A minibinder against a Streptomyces ANTAR domain-containing protein

The surface that the binder covered on this Streptomyces ANTAR domain-containing protein was mostly helical, a patch of hydrophobic side chains and exposed backbone with charged and polar residues around its rim. Every structure and every effect on binding described here came from a prediction model, and none was measured.

Target sequence: MELLREREQLRQAMQEQPVIDMACGVLMVGFACDLREAKSLLAAVAGRADASVREVAEAVASAARGKPLPELLQEHLVTAARARQTGRT

Starting binder, 92 residues: SLPSLFFDIIFPMAGIVMAAGPSAEDVATISERLKKLADLMLEIDEDEATDEEFDEIEEEIRKLYAFVREKLPDYFDEEKLQEVLRKLREER

Structure prediction before any mutation:
């Protein structure tokens, strides 16, 4: 029955929203930026890493829980954060 | 590197704040201190950083951990603080 599959897909989508929200919160705290800027930062890193925003968000949330952020994502995050800082000041 | 060390500080600190559910005032304080660290650590050329710049970074790291010790003592990690400070000295 397709109803069980649809429930699982909806539940997964709801789970993905909290992960992205968590990652945005981590970035908002870490870089003292607003939600729009945090989403832009996630999107920039995702584009540079050729990964989905969800994948980057999961990596950021995992790093906030103590797992190492992959070195490639660190490089892309540094690049994106520096570009944003320079542009703002 | 200084950027790598900054991420070793920023992500655990943000994770503690998000997990513990601290007051808006505590969130603002941690975020302000992390912004200052980002300005210091991400803008400085490691090859040309002065002793005064490294001292300022160390002072801000110590202030951040002191705030956590006072406000969020269950999450204060003395061993991590010493590790971060040792890595900072190695960057000099």
């Amino acid at each position: 029955m397709e109803l069980l599959r649809e429930r699982e897909q909806l539940r997964q989508a709801m789970q993905e929203q909290p992960v992205i929200d968590m990652a945005c919160g981590v970035l908002m705290v870490g870089f003292a930026c607003d939600l729009r800027e945090a989403k832009s930062l996630l999107a920039a890193v995702a584009g540079r890493a050729d990964a989905s925003v969800r994948e980057v968000a999961e990596a950021v949330a995992s790093a906030a829980r103590g797992k190492p952020l992959p070195e490639l994502l660190q490089e892309h995050l540094v690049t994106a954060a520096r570009a944003r800082q320079t542009g703002r000041t | 590197s200084l950027p790598s060390l900054f991420f070793d500080i920023i992500f655990p600190m943000a994770g503690i704040v998000m997990a513990a559910g601290p007051s808006a005032e505590d969130v603002a304080t941690i975020s302000e201190r992390l912004k200052k660290l980002a300005d210091l650590m991400l803008e400085i050329d490691e090859d040309e950083a002065t002793d005064e710049e490294f001292d300022e970074i160390e002072e801000e790291i110590r202030k951040l951990y002191a705030f956590v010790r006072e406000k969020l003592p269950d999450y204060f990690d003395e061993e991590k603080l010493q590790e971060v400070l040792r890595k900072l000295r190695e960057e000099r």

The binder's first helix laid Phe6, Phe7, Ile10, Phe11, Ala14 and Met18 across the patch, while its second helix reached the target's Ala32 and Arg82. Each mutant was made from the working design, the best so far, and compared with it.

The first mutant, F11Y, added a hydroxyl to a ring that sat among the target's Val26, Ala63, Leu69 and Leu77. It was predicted to weaken binding, and the binder could no longer be placed reliably. The hydroxyl probably found no hydrogen-bonding partner in this greasy pocket.

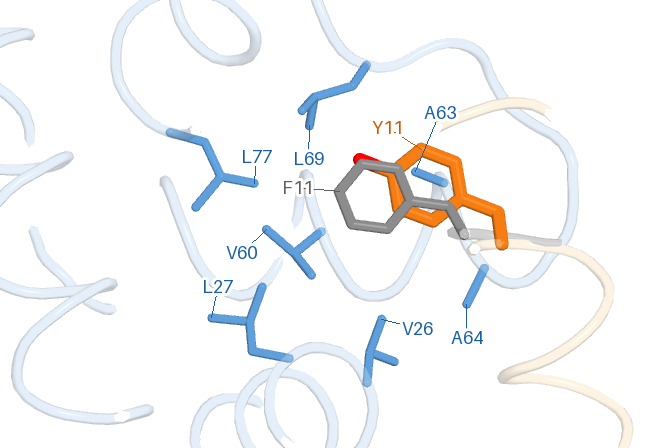
F11Y near target Val26, Ala63, Leu69 and Leu77, with the old side chain gray, the new one orange and target residues blue. Only one of the repeated predictions is pictured each time, with dashes for its possible hydrogen bonds; some don't hold up in repeat predictions, and the text doesn't count them.

P12Y replaced a first-helix proline that only grazed the target's Ala63 and Ala64. The variant was expected to bind about as well as the working design. Although binder Phe11 now reached Ala64, the tyrosine itself found no lasting contact, and the proline stayed.

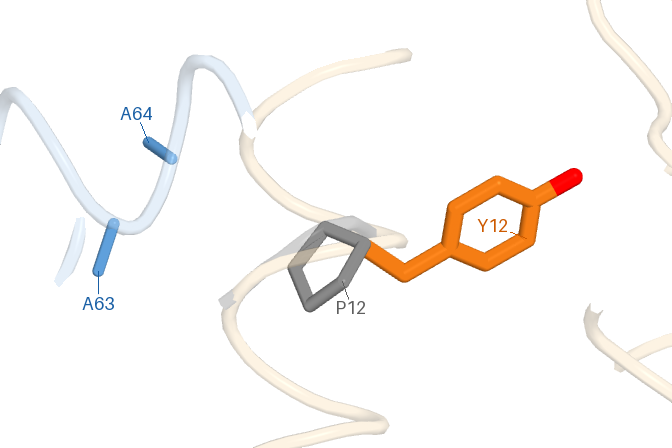
P12Y beside target Ala63 and Ala64.

S4K lengthened a residue near the start of the first helix that had brushed the target's Gln74. The prediction was for tighter binding. Lys4 formed a salt bridge with target Glu71, which serine had neither the reach nor the charge to do. That probably outweighed the contacts lost between binder Pro3 and Phe7 and target Val78 and Phe31, respectively. S4K was carried forward.

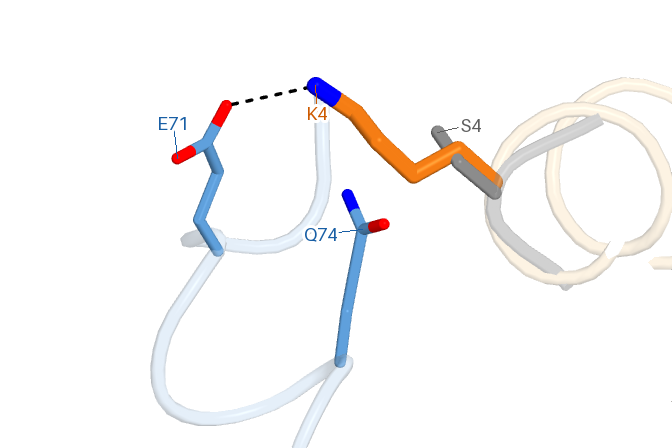
S4K with target Glu71 and Gln74.

A28K altered a second-helix position that had no stable contact with the target. In silico, affinity was essentially unaltered. The lysine found no partner either, and it was not kept.

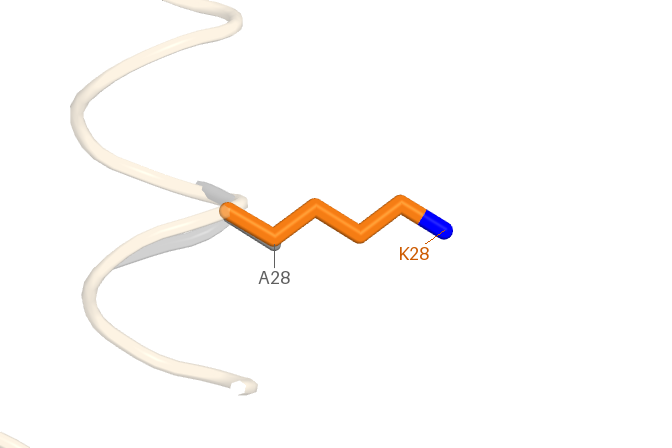
A28K, with no target residue near enough to draw.

P12F returned to the proline, which by now lay clear of the target. This substitution was predicted to weaken binding. The new ring made no lasting contact, and while binder Phe7 regained target Phe31, binder Ala14 lost target Val29. The contacts did not explain why phenylalanine fared worse than tyrosine had in the earlier background.

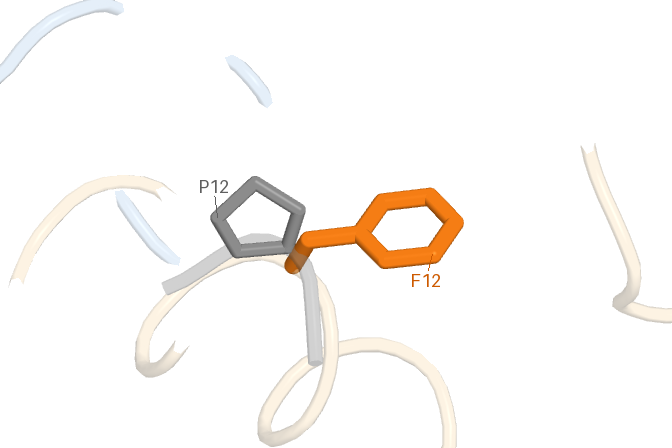
P12F, with no target residue close enough to show.

F7W enlarged a first-helix ring resting against the target's Gln74, Leu77 and Val78. The variant was predicted to bind less avidly than the working design. Tryptophan kept those neighbours and added target Phe31, yet binder Ala14 came away from target Val29. Perhaps the larger ring changed how the helix was seated; a wider footprint did not ensure a better fit.

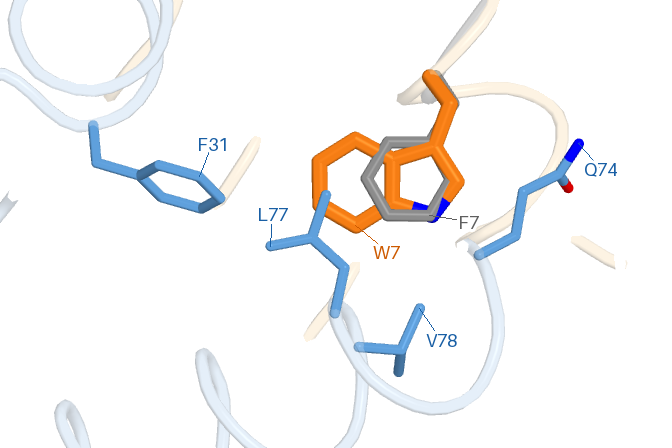
F7W among target Phe31, Gln74, Leu77 and Val78.

The next mutant combined A14F, V27Y and L42Q. Binder Ala14 had nestled against target Val26 and Val29, binder Val27 had skimmed Val29, and binder Leu42 had a backbone hydrogen bond with target Arg82. Binding was expected to be far weaker, and no dependable arrangement of the complex emerged. A ring crowding the space of a methyl group at position 14 was a plausible cause, but none of the three was tested alone.

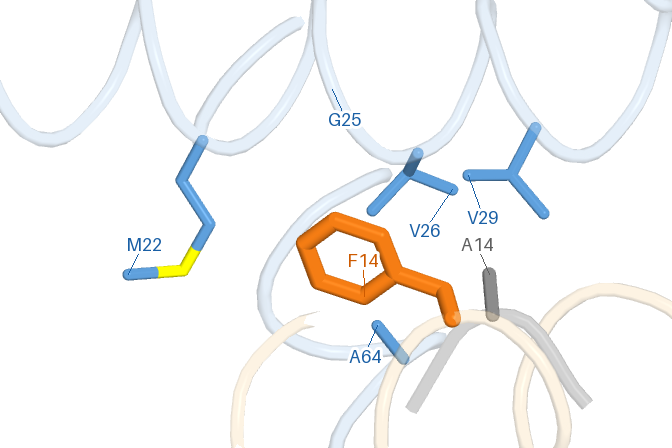
A14F near target Met22, Gly25, Val26 and Val29.

D39S shortened a second-helix residue that hydrogen-bonded to the target's Gln85. Computed affinity stayed about the same. Serine did not keep the bond, which suggested that this rim interaction was worth little, perhaps because water competed for it. Asp39 remained.

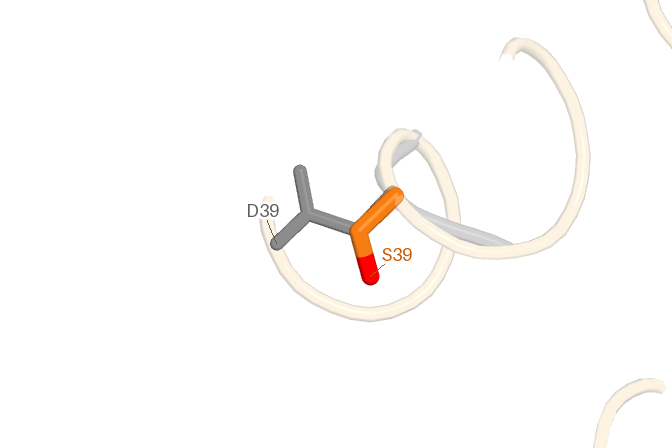
D39S, with the old binder overlaid on the new pose and no target residue within drawing range.

K4Y, F7H and F11M came together, changing the lysine paired with target Glu71, the ring on target Gln74, Leu77 and Val78, and the ring on target Val26, Ala63 and Leu69. The combination was predicted to weaken binding greatly, and the binder's position became uncertain. Losing a charge pair and both phenylalanines probably stripped away too much anchorage, though the blame could not be divided.

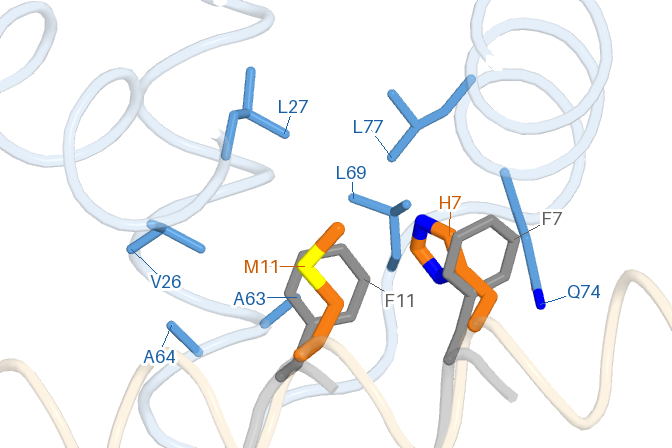
F7H and F11M near target Val26, Ala63, Leu69, Gln74 and Leu77.

Another mutant carried F6Y, I10L and E43G. Binder Phe6 had leaned on target Phe31, binder Ile10 on target Gly30 and Phe31, and binder Glu43, in the second helix, had only skirted target Arg82 and Gln85. This variant was predicted to bind more avidly than the working design. Tyr6 kept Phe31 and added a hydrogen bond to the backbone of Gly30, Leu10 kept both of isoleucine's neighbours, and Gly43 made no lasting contact. Binder Ala14 and Val17 let go of target Val29. The new hydrogen bond and leucine's different branching might each have helped, but neither was isolated. All three substitutions were carried forward.

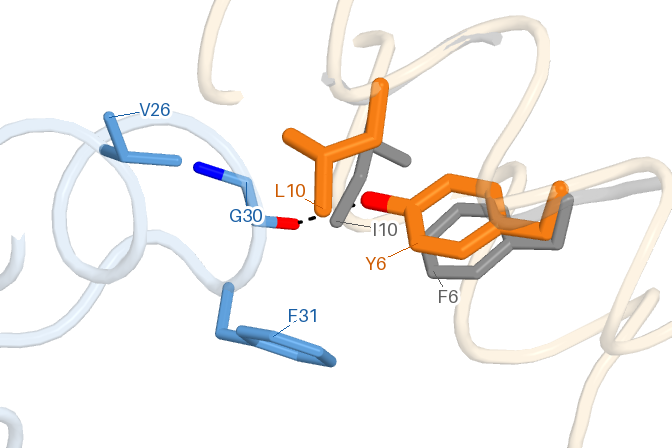
F6Y and I10L with target Val26, Gly30 and Phe31.

L10N put a polar amide in place of the leucine covering target Gly30 and Phe31. The model pointed to much weaker binding. Asparagine hydrogen-bonded to the Gly30 backbone but lost Phe31. The bond apparently could not repay the cost of burying an amide and giving up nonpolar contact.

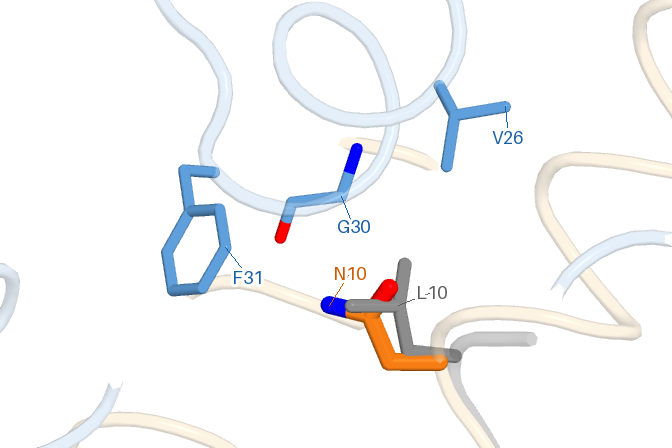
L10N with target Val26, Gly30 and Phe31.

I44V trimmed a loop residue after the second helix that had no regular contact with the target. In silico, it made no real difference to affinity. Valine came only fleetingly near target Arg82, presumably too peripheral to matter, and was not adopted.

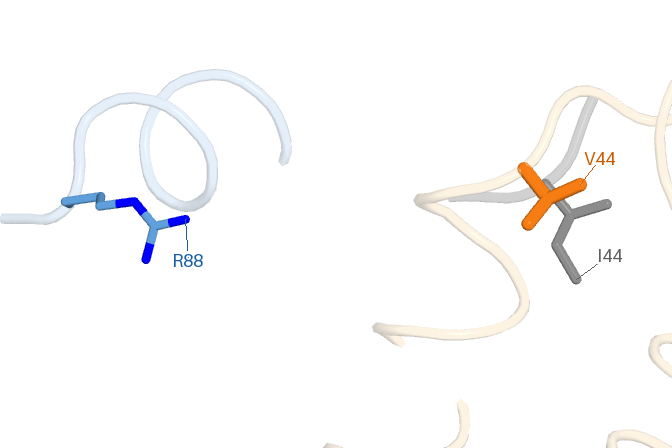
I44V near target Arg88.

L10I, L34A and K35E were then combined. Binder Leu10 had covered target Gly30 and Phe31; on the second helix, Leu34 had lain against target Val29 and Gly30, and Lys35 against target Ala32. Predicted binding weakened sharply. Ile10 lost Phe31, and Ala34 kept only a glancing contact with Val29, while Glu35 held Ala32 and gained a salt bridge to target Arg88. Thinner hydrophobic cover probably cost more than the salt bridge returned, although no single substitution could be held responsible.

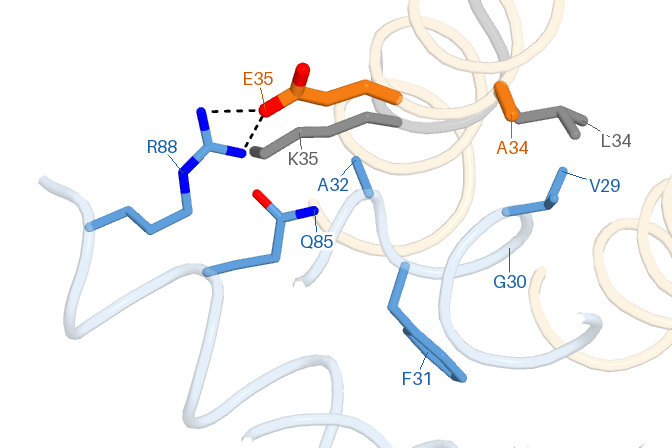
L34A and K35E near target Val29, Gly30, Ala32 and Arg88.

L10A cut the leucine on target Gly30 and Phe31 back to a methyl group. The variant was expected to bind less avidly. Alanine held neither contact, and the salt bridge from binder Lys4 to target Glu71 also disappeared. The penalty was smaller than with asparagine, suggesting that a gap here was easier to tolerate than a polar group.

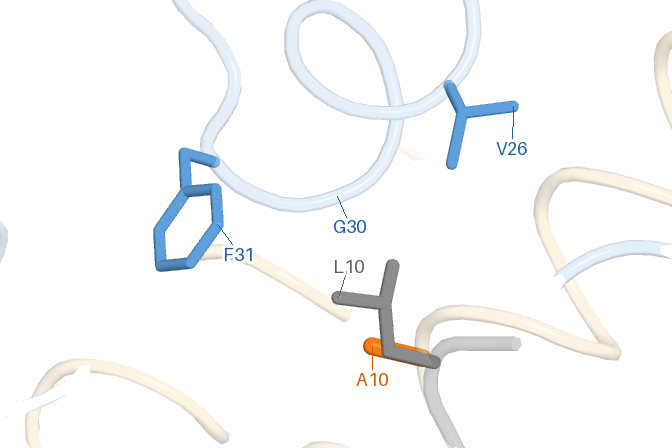
L10A with target Val26, Gly30 and Phe31.

G43K restored a long side chain where the glycine had been out of contact with the target. Binding was expected to be no different. The lysine merely brushed target Gln85, consistent with a position largely open to solvent, and glycine stayed.

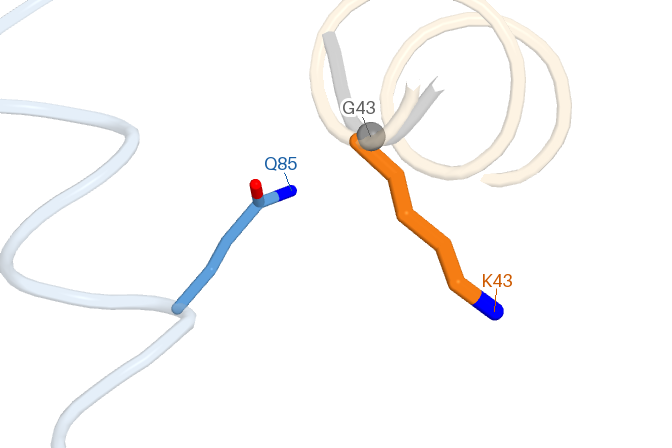
G43K near target Gln85, with the old binder overlaid on the new pose.

I44L changed the branching of the loop isoleucine, which still had no stable target contact. Computed affinity did not appreciably move. Leucine also stayed off the target, again suggesting little role for this position, and it was not kept.

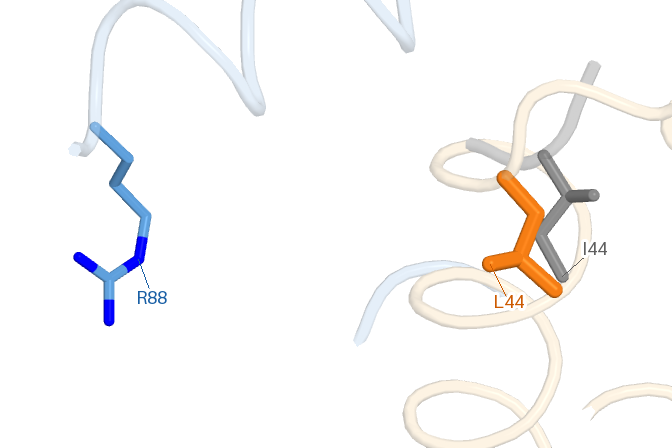
I44L near target Arg88.

K4Q, S31I and K35E were introduced together. Binder Lys4 had paired with target Glu71, binder Ser31 had touched target Val29 and hydrogen-bonded to the backbone of target Met28 and Val29, and binder Lys35 had rested on target Ala32. The set was predicted to weaken binding severely. The binder shifted, with Gln4 lying against target Val78 and both Ile31 and Glu35 just grazing Val29, while binder Tyr6 left target Phe31. The lost salt bridge and hydrogen bonds had probably helped hold the helices in register. K35E had now appeared in two much poorer mutants, but never alone.

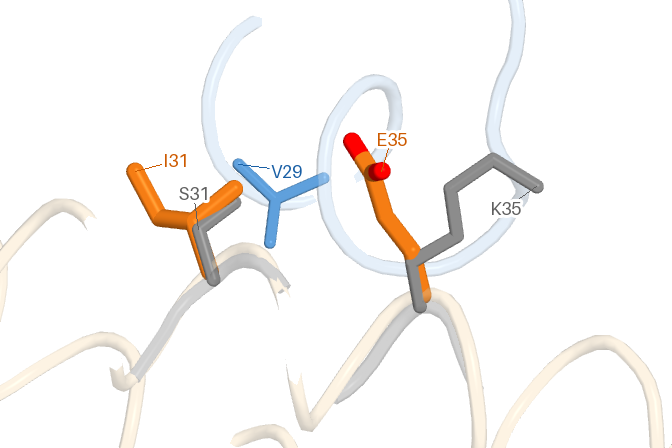
S31I and K35E near target Val29, with the old binder overlaid on the new pose.

P3G removed a proline ring at the start of the first helix that sat against target Val78. The variant was predicted to bind more avidly than the working design. Glycine made only faint contact with target Val78 and Arg82, but binder Lys4 now lay against target Gln74 and formed a backbone hydrogen bond with it, and binder Lys35 reached target Phe31. A smaller, more flexible residue may have let the helix end settle closer. P3G was kept.

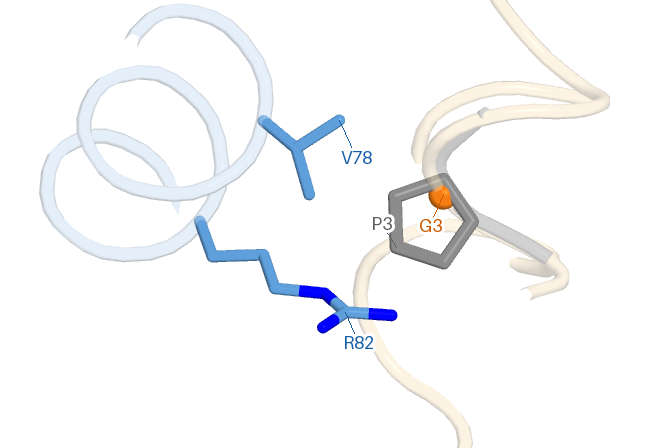
P3G near target Val78 and Arg82, with the old binder overlaid on the new pose.

That mutant was the best overall. With P3G, S4K, F6Y, I10L and E43G, it was predicted to bind far better than the starting design, through a confidently modelled interface.

Final binder: SLGKLYFDILFPMAGIVMAAGPSAEDVATISERLKKLADLMLGIDEDEATDEEFDEIEEEIRKLYAFVREKLPDYFDEEKLQEVLRKLREER

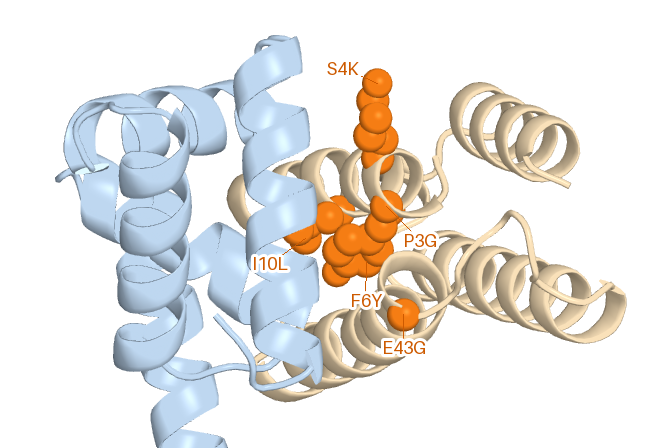
The whole final complex, with the target pale blue, the binder pale orange and side chains that differ from the start as orange spheres.

For this target, the predictions favored a closely fitted hydrophobic face on the binder's first helix: phenylalanine at 7 against target Phe31, Leu77 and Val78, leucine at 10 over target Gly30, and phenylalanine at 11 in the pocket of target Val26, Ala63, Leu69 and Leu77. At the edge they favored lysine at 4 to meet target Glu71, with glycine before it. Tyrosine at 6, bonding to the target's Gly30 backbone, and the retained Ala14, Ser31, Leu34 and Lys35 also belonged to the favored interface, though the evidence for them came only from combined substitutions. Binder positions 28, 39, 43 and 44 tolerated the changes tried. The predictions argued against polar groups at 10 or 11, a stub at 10, a larger ring at 7, phenylalanine at 12, and trading hydrophobic contact for an extra hydrogen bond or salt bridge.